Engineer: The target is a HAD family hydrolase from Solirubrobacter: MQRSDERWITFDCYGTLLDWQTAFRRILEPVADGRIEDLVHAFHAVEPEVQRDAPTASYKAILLEGVARASQRIGLDLAPADQERIVTEWGTIEAFPDTPGALGALRDAGWKLGILTNCDNDLFESTRAALGVEIDCVVTAEEIHSYKPALGHFEVFEARTGVDRANWVHAAVAWWHDMVPARDLGLRRVWVDREHSGHDASIVTAHIHDMASLPATVASL

The starting nanobody is: QVQLQESGGGLVQAGGSLRLSCAASGRTSSTYSMGWFRQAPGKEREFVAAITWKGGSTYDADSVKGRFAISRDNAKNTVYLQMNSLKPEDTAVYYCAASVFLAGLAREEFYDYWGQGTQVTVSS

Here is the predicted structure of the unmutated complex.
Amino acid sequence: MQRSDERWITFDCYGTLLDWQTAFRRILEPVADGRIEDLVHAFHAVEPEVQRDAPTASYKAILLEGVARASQRIGLDLAPADQERIVTEWGTIEAFPDTPGALGALRDAGWKLGILTNCDNDLFESTRAALGVEIDCVVTAEEIHSYKPALGHFEVFEARTGVDRANWVHAAVAWWHDMVPARDLGLRRVWVDREHSGHDASIVTAHIHDMASLPATVASL
Amino acid sequence: QVQLQESGGGLVQAGGSLRLSCAASGRTSSTYSMGWFRQAPGKEREFVAAITWKGGSTYDADSVKGRFAISRDNAKNTVYLQMNSLKPEDTAVYYCAASVFLAGLAREEFYDYWGQGTQVTVSS
Repeated sequence: MQRSDERWITFDCYGTLLDWQTAFRRILEPVADGRIEDLVHAFHAVEPEVQRDAPTASYKAILLEGVARASQRIGLDLAPADQERIVTEWGTIEAFPDTPGALGALRDAGWKLGILTNCDNDLFESTRAALGVEIDCVVTAEEIHSYKPALGHFEVFEARTGVDRANWVHAAVAWWHDMVPARDLGLRRVWVDREHSGHDASIVTAHIHDMASLPATVASL
Repeated sequence: QVQLQESGGGLVQAGGSLRLSCAASGRTSSTYSMGWFRQAPGKEREFVAAITWKGGSTYDADSVKGRFAISRDNAKNTVYLQMNSLKPEDTAVYYCAASVFLAGLAREEFYDYWGQGTQVTVSS
């Protein structure tokens, strides 16, 4: 395959571009009986357990089972229809305020935009419009039957686009799912550390805290 | 791995009853939620009933609510579907299935293991 001269920037989606945690709270709060923060905490605690029990599960299955186990752990009785809200209302997830402007600026500067996401096809498509710009290439976990930090997303993206790694930047919030595999592949990597999570930033190409800084950051790389 | 074998199907008159059994081998049925699905000729497979692996909660499709009851006997690694007040519309191949999940049990794609099915025919 002939390599392209095109410049690409790839992103994780949920937590980097789209504010899924605010949406999670909004979607489930009406059925959380005043205990939405307990439910959120329990969900994050049980999600690794679900992934260990069902490593090949769809992301919809992980979400639904995570909500069901979390509610049981805190003694909250959610009917099946209430558990389903996280999937049926997934399409209401909004972008972070800085996302559409940053993506637009990158496109105006000549960057092609890609997304590498640990999500299902239909869930991603339900939220695509919130990004505010066209995305030139998307690789989902469902499509490739693999989850980051496994290298499949990056390898499929490279094969599909023919991108030269010297022309490829990866930007994401997640340390373990995104910065570590991007480092292992030798990619330029921008850590969009919205959460100030305390990892060693000396191993990333640039360390920023929001998407608004990203266009200027990648121009100086 | 779990293998599932249904039994107890057959021909019954409308208004009658049958009890289907699903024997699990390998990992015990107590580590899986269990579901029953059915497929009539020319139709898509549809959810009938499920029982969760934790807490033993049961769920029934609206079309069978009040007439069918799912239960399990963990000592025998067996799940049952008690079918009462049978109608000709209940004629189908009935499948037992197993899932590691508590949620989404009406979704056939959440079940990893399936039996081969048992025929139930309800005559008018």

Analyst: Every structure and binding outcome discussed here is computed rather than measured.

Engineer: Numbering sequentially along each chain, the first round is R107Y, in the binder's CDR3. What does the arginine touch, and what happens?

Analyst: The starting design has no reliable pose, so none of its residues has assignable contacts. The mutation is predicted to weaken binding. Tyrosine trades a positive charge for an aromatic ring, but the variant's placement is also uncertain, leaving the cause open.

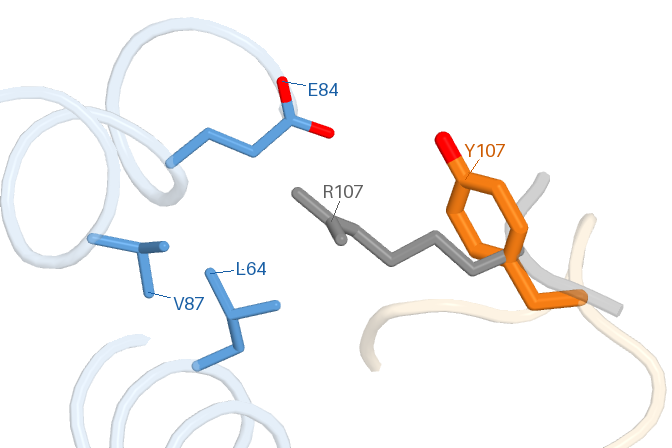
R107Y with target L64, E84 and V87, showing the old side chain in gray, the new one in orange and target residues in blue. In every panel, a dashed line is a polar contact in that particular model; the discussion ignores those that don't recur across predictions.

Engineer: What about L102F, also in CDR3?

Analyst: The leucine has no known partner, and the modelled interaction gets weaker. Phenylalanine is bulkier and more rigid, but no dependable pose shows whether that matters.

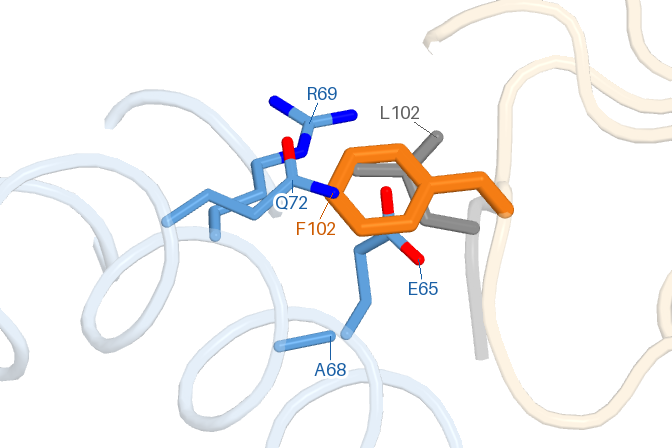
L102F with target E65, A68, R69 and Q72.

Engineer: And next door, F101V?

Analyst: The ring's contacts are unknown, and replacing it is predicted to be damaging. Valine offers less hydrophobic surface, and the binder still finds no clear position.

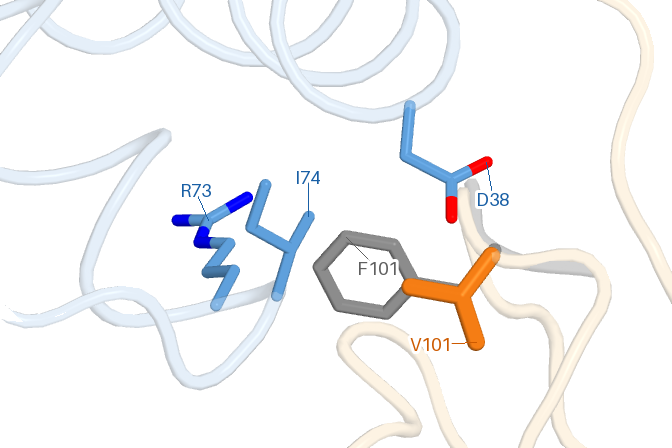
F101V with target D38, R73 and I74, the old binder overlaid on the new pose.

Engineer: How does F110N, further along CDR3, fare?

Analyst: This phenylalanine also lacks defined contacts. Predicted binding weakens with the small, polar asparagine, and there is no trustworthy interface to explain why.

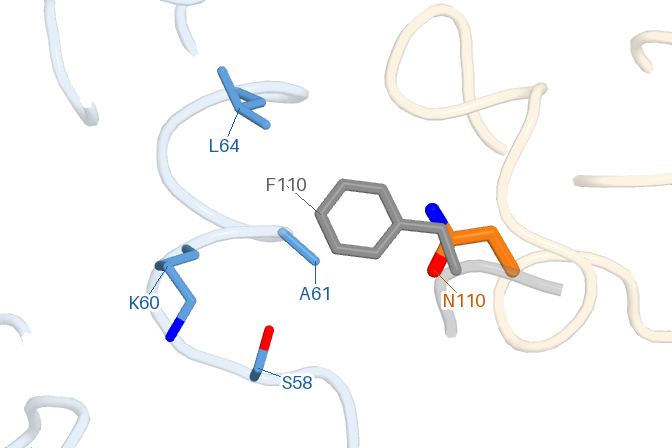
F110N with target S58, K60, A61 and L64.

Engineer: What does R107S do?

Analyst: With the arginine's partners still unresolved, the modelled interaction gets weaker. The pose stays uncertain. Serine and tyrosine differ greatly in size but both lack the charge, which may be the common factor.

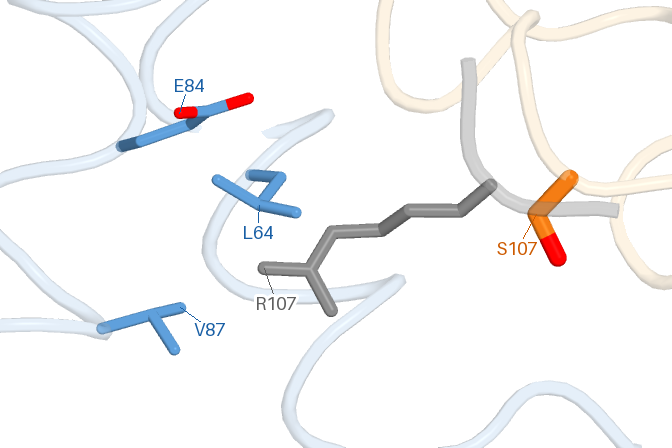
R107S with target L64, E84 and V87.

Engineer: And F110L, which keeps that position hydrophobic?

Analyst: Again the ring has no assigned partner, and the change is predicted to be damaging. No firm pose emerges. Since both leucine and asparagine fall short, the ring's size or shape may matter.

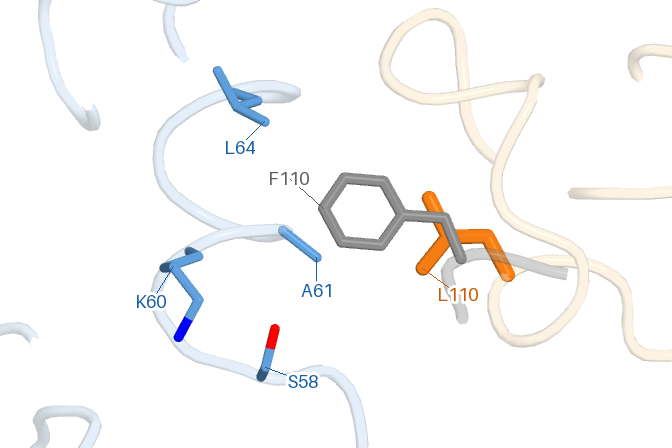
F110L with target S58, K60, A61 and L64.

Engineer: What comes of F101A?

Analyst: It cuts a side chain of unknown contacts down to a methyl group, and is predicted to weaken binding. Lost surface is a possible reason, though the placement is too doubtful to confirm it.

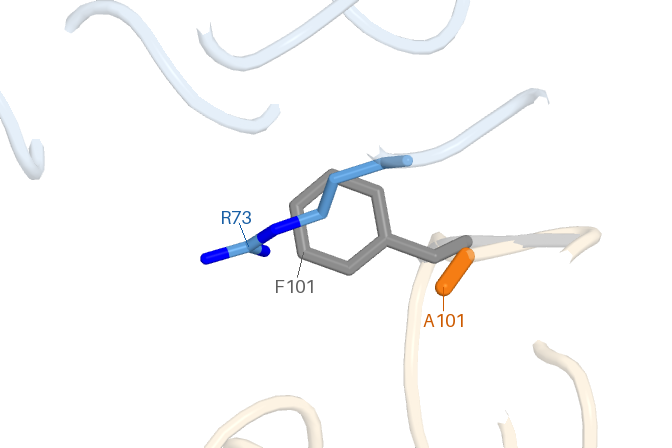
F101A with target R73, the old binder overlaid on the new pose.

Engineer: And a polar residue there, F101N?

Analyst: From the same unplaced phenylalanine, the modelled interaction gets weaker. Asparagine can form hydrogen bonds, but no reliable pose gives it a partner.

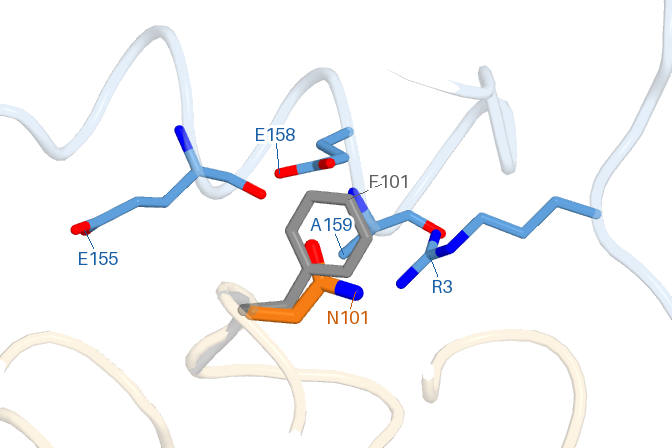
F101N with target R3, E155, E158 and A159, the old binder overlaid on the new pose.

Engineer: How about F101I?

Analyst: The old contacts remain undefined, and isoleucine is predicted to be damaging, again without a settled pose. Every replacement tried here removes the ring, suggesting that a broad aromatic side chain is preferred. The starting design remains the current lead.

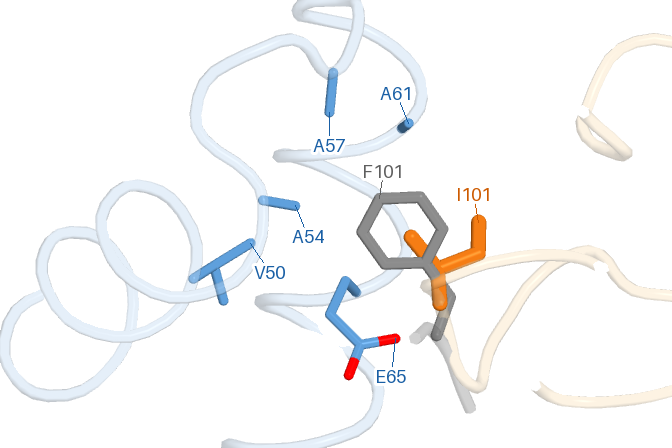
F101I with target V50, A54, A57, A61 and E65.

Engineer: What does V100Q, also in CDR3, do?

Analyst: The valine has no assignable contacts either. This mutation is predicted to strengthen binding greatly, and the variant becomes the current lead.

A defined pose appears, although Q100 itself only grazes target D53, A54 and E65. Its neighbours do more. Binder F101 rests on target A61, and binder L102 lies against target E65 and hydrogen-bonds to it through the backbone. A polar amide may suit these acidic surroundings better than valine, or losing a beta-branched residue may let the loop change shape. Such light contacts alone don't explain so large a gain.

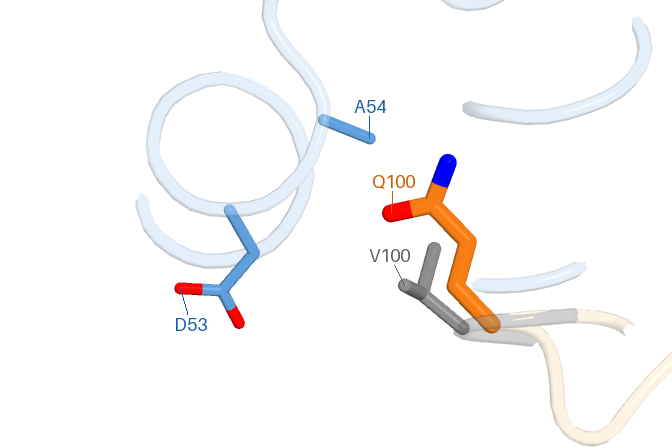
V100Q with target D53 and A54.

Engineer: With V100Q carried forward, what about T52R in CDR2?

Analyst: The threonine makes no consistent target contact. Arginine is predicted to be tolerated, with binding about unchanged, so the current lead keeps T52.

R52 just brushes target L78 and Q83, and the pose moves. Binder L102 gains packing against target A68, R69 and Q72 but loses it against E65, while binder F101 comes off target A61. The gains and losses may roughly cancel.

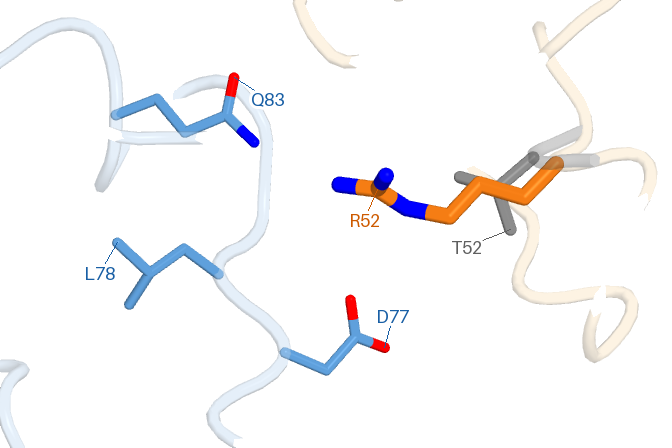
T52R with target D77, L78 and Q83, the old binder overlaid on the new pose.

Engineer: What happens with R107V on the current lead?

Analyst: Here the arginine lies against target L64 and forms a salt bridge with target E84. The modelled interaction gets much weaker, and the mutation is dropped.

The binder no longer has a reliable pose. Arginine probably does two jobs, packing with its long stem and pairing charges with its tip, and valine has neither the reach nor the charge. A need for that charge also fits the tyrosine and serine results.

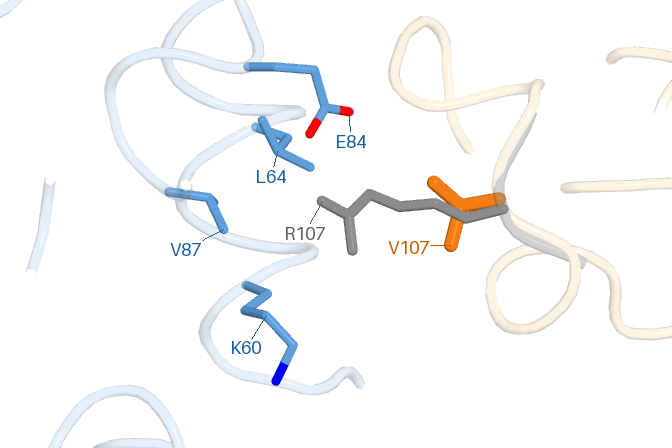
R107V with target K60, L64, E84 and V87, the variant overlaid on the earlier design's pose.

Engineer: And L102F, now alongside Q100?

Analyst: The leucine has its packing and backbone hydrogen bond with target E65. Phenylalanine is predicted to weaken binding, so L102 stays.

The pose shifts, and the hydrogen bond, which needs no particular side chain, survives while the packing is lost. The rigid ring probably fits this helix surface less well, consistent with its effect on the starting design.

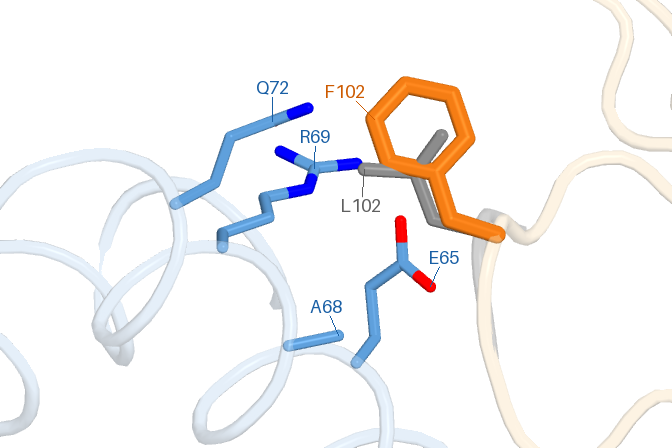
L102F with target E65, A68, R69 and Q72.

Engineer: How does Y32K, in CDR1, fare?

Analyst: The tyrosine has no steady contact with the target. The modelled interaction gets much stronger, making this variant the current lead.

K32 sits close to target R69, and like charges should repel, so the contacts don't explain the gain. Longer-range attraction to acidic target residues such as E65 is conceivable, but no salt bridge from K32 appears.

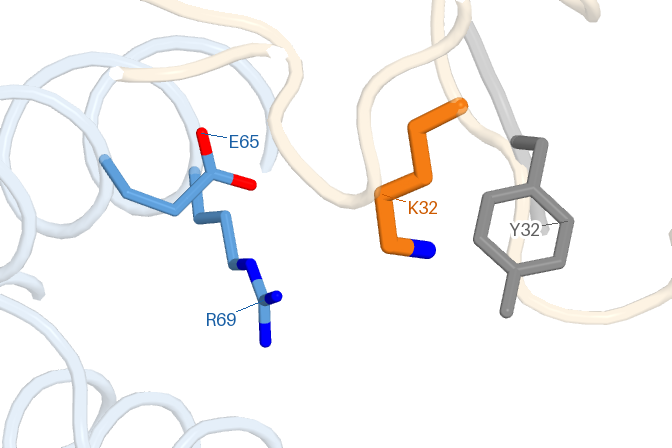
Y32K with target E65 and R69.

Engineer: Which design is best overall?

Analyst: Y32K+V100Q, which has a confidently modelled interface and is predicted to bind far more strongly than the start: QVQLQESGGGLVQAGGSLRLSCAASGRTSSTKSMGWFRQAPGKEREFVAAITWKGGSTYDADSVKGRFAISRDNAKNTVYLQMNSLKPEDTAVYYCAASQFLAGLAREEFYDYWGQGTQVTVSS

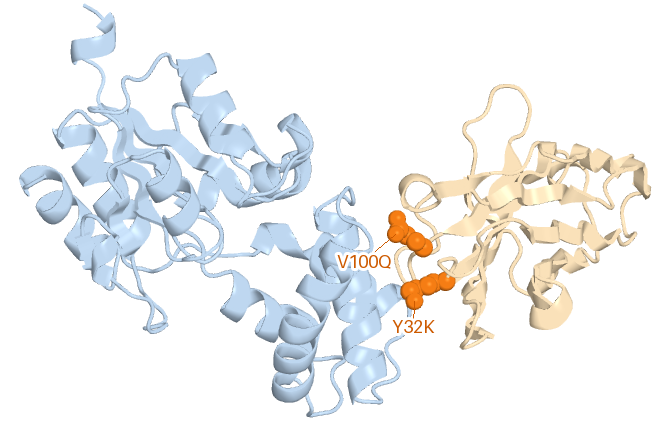
The whole final complex, with the target pale blue, the binder pale orange and the Y32K+V100Q side chains as orange spheres.

Engineer: So what does this target want from a binder?

Analyst: The predictions favor a CDR3 that lays hydrophobic side chains along the target helix bearing A61, L64 and E65. Aromatic rings are preferred at binder F101, against target A54, A61 and E65, and at binder F110, against target A61 and L64. Binder L102 and A103 pack against target E65 and L64 respectively, and both make backbone hydrogen bonds to E65. Binder position 107 favors the long, positive arginine, which reaches target L64 and E84. In CDR2, Y59 rests on target P80, though it and A103 are untested by mutation.

The predictions also favor glutamine at binder position 100 and lysine at 32, for reasons their contacts leave unclear, while arginine at 52 adds no evident benefit. They disfavor smaller, nonaromatic residues at 101 or 110, phenylalanine at 102, and uncharged replacements at 107.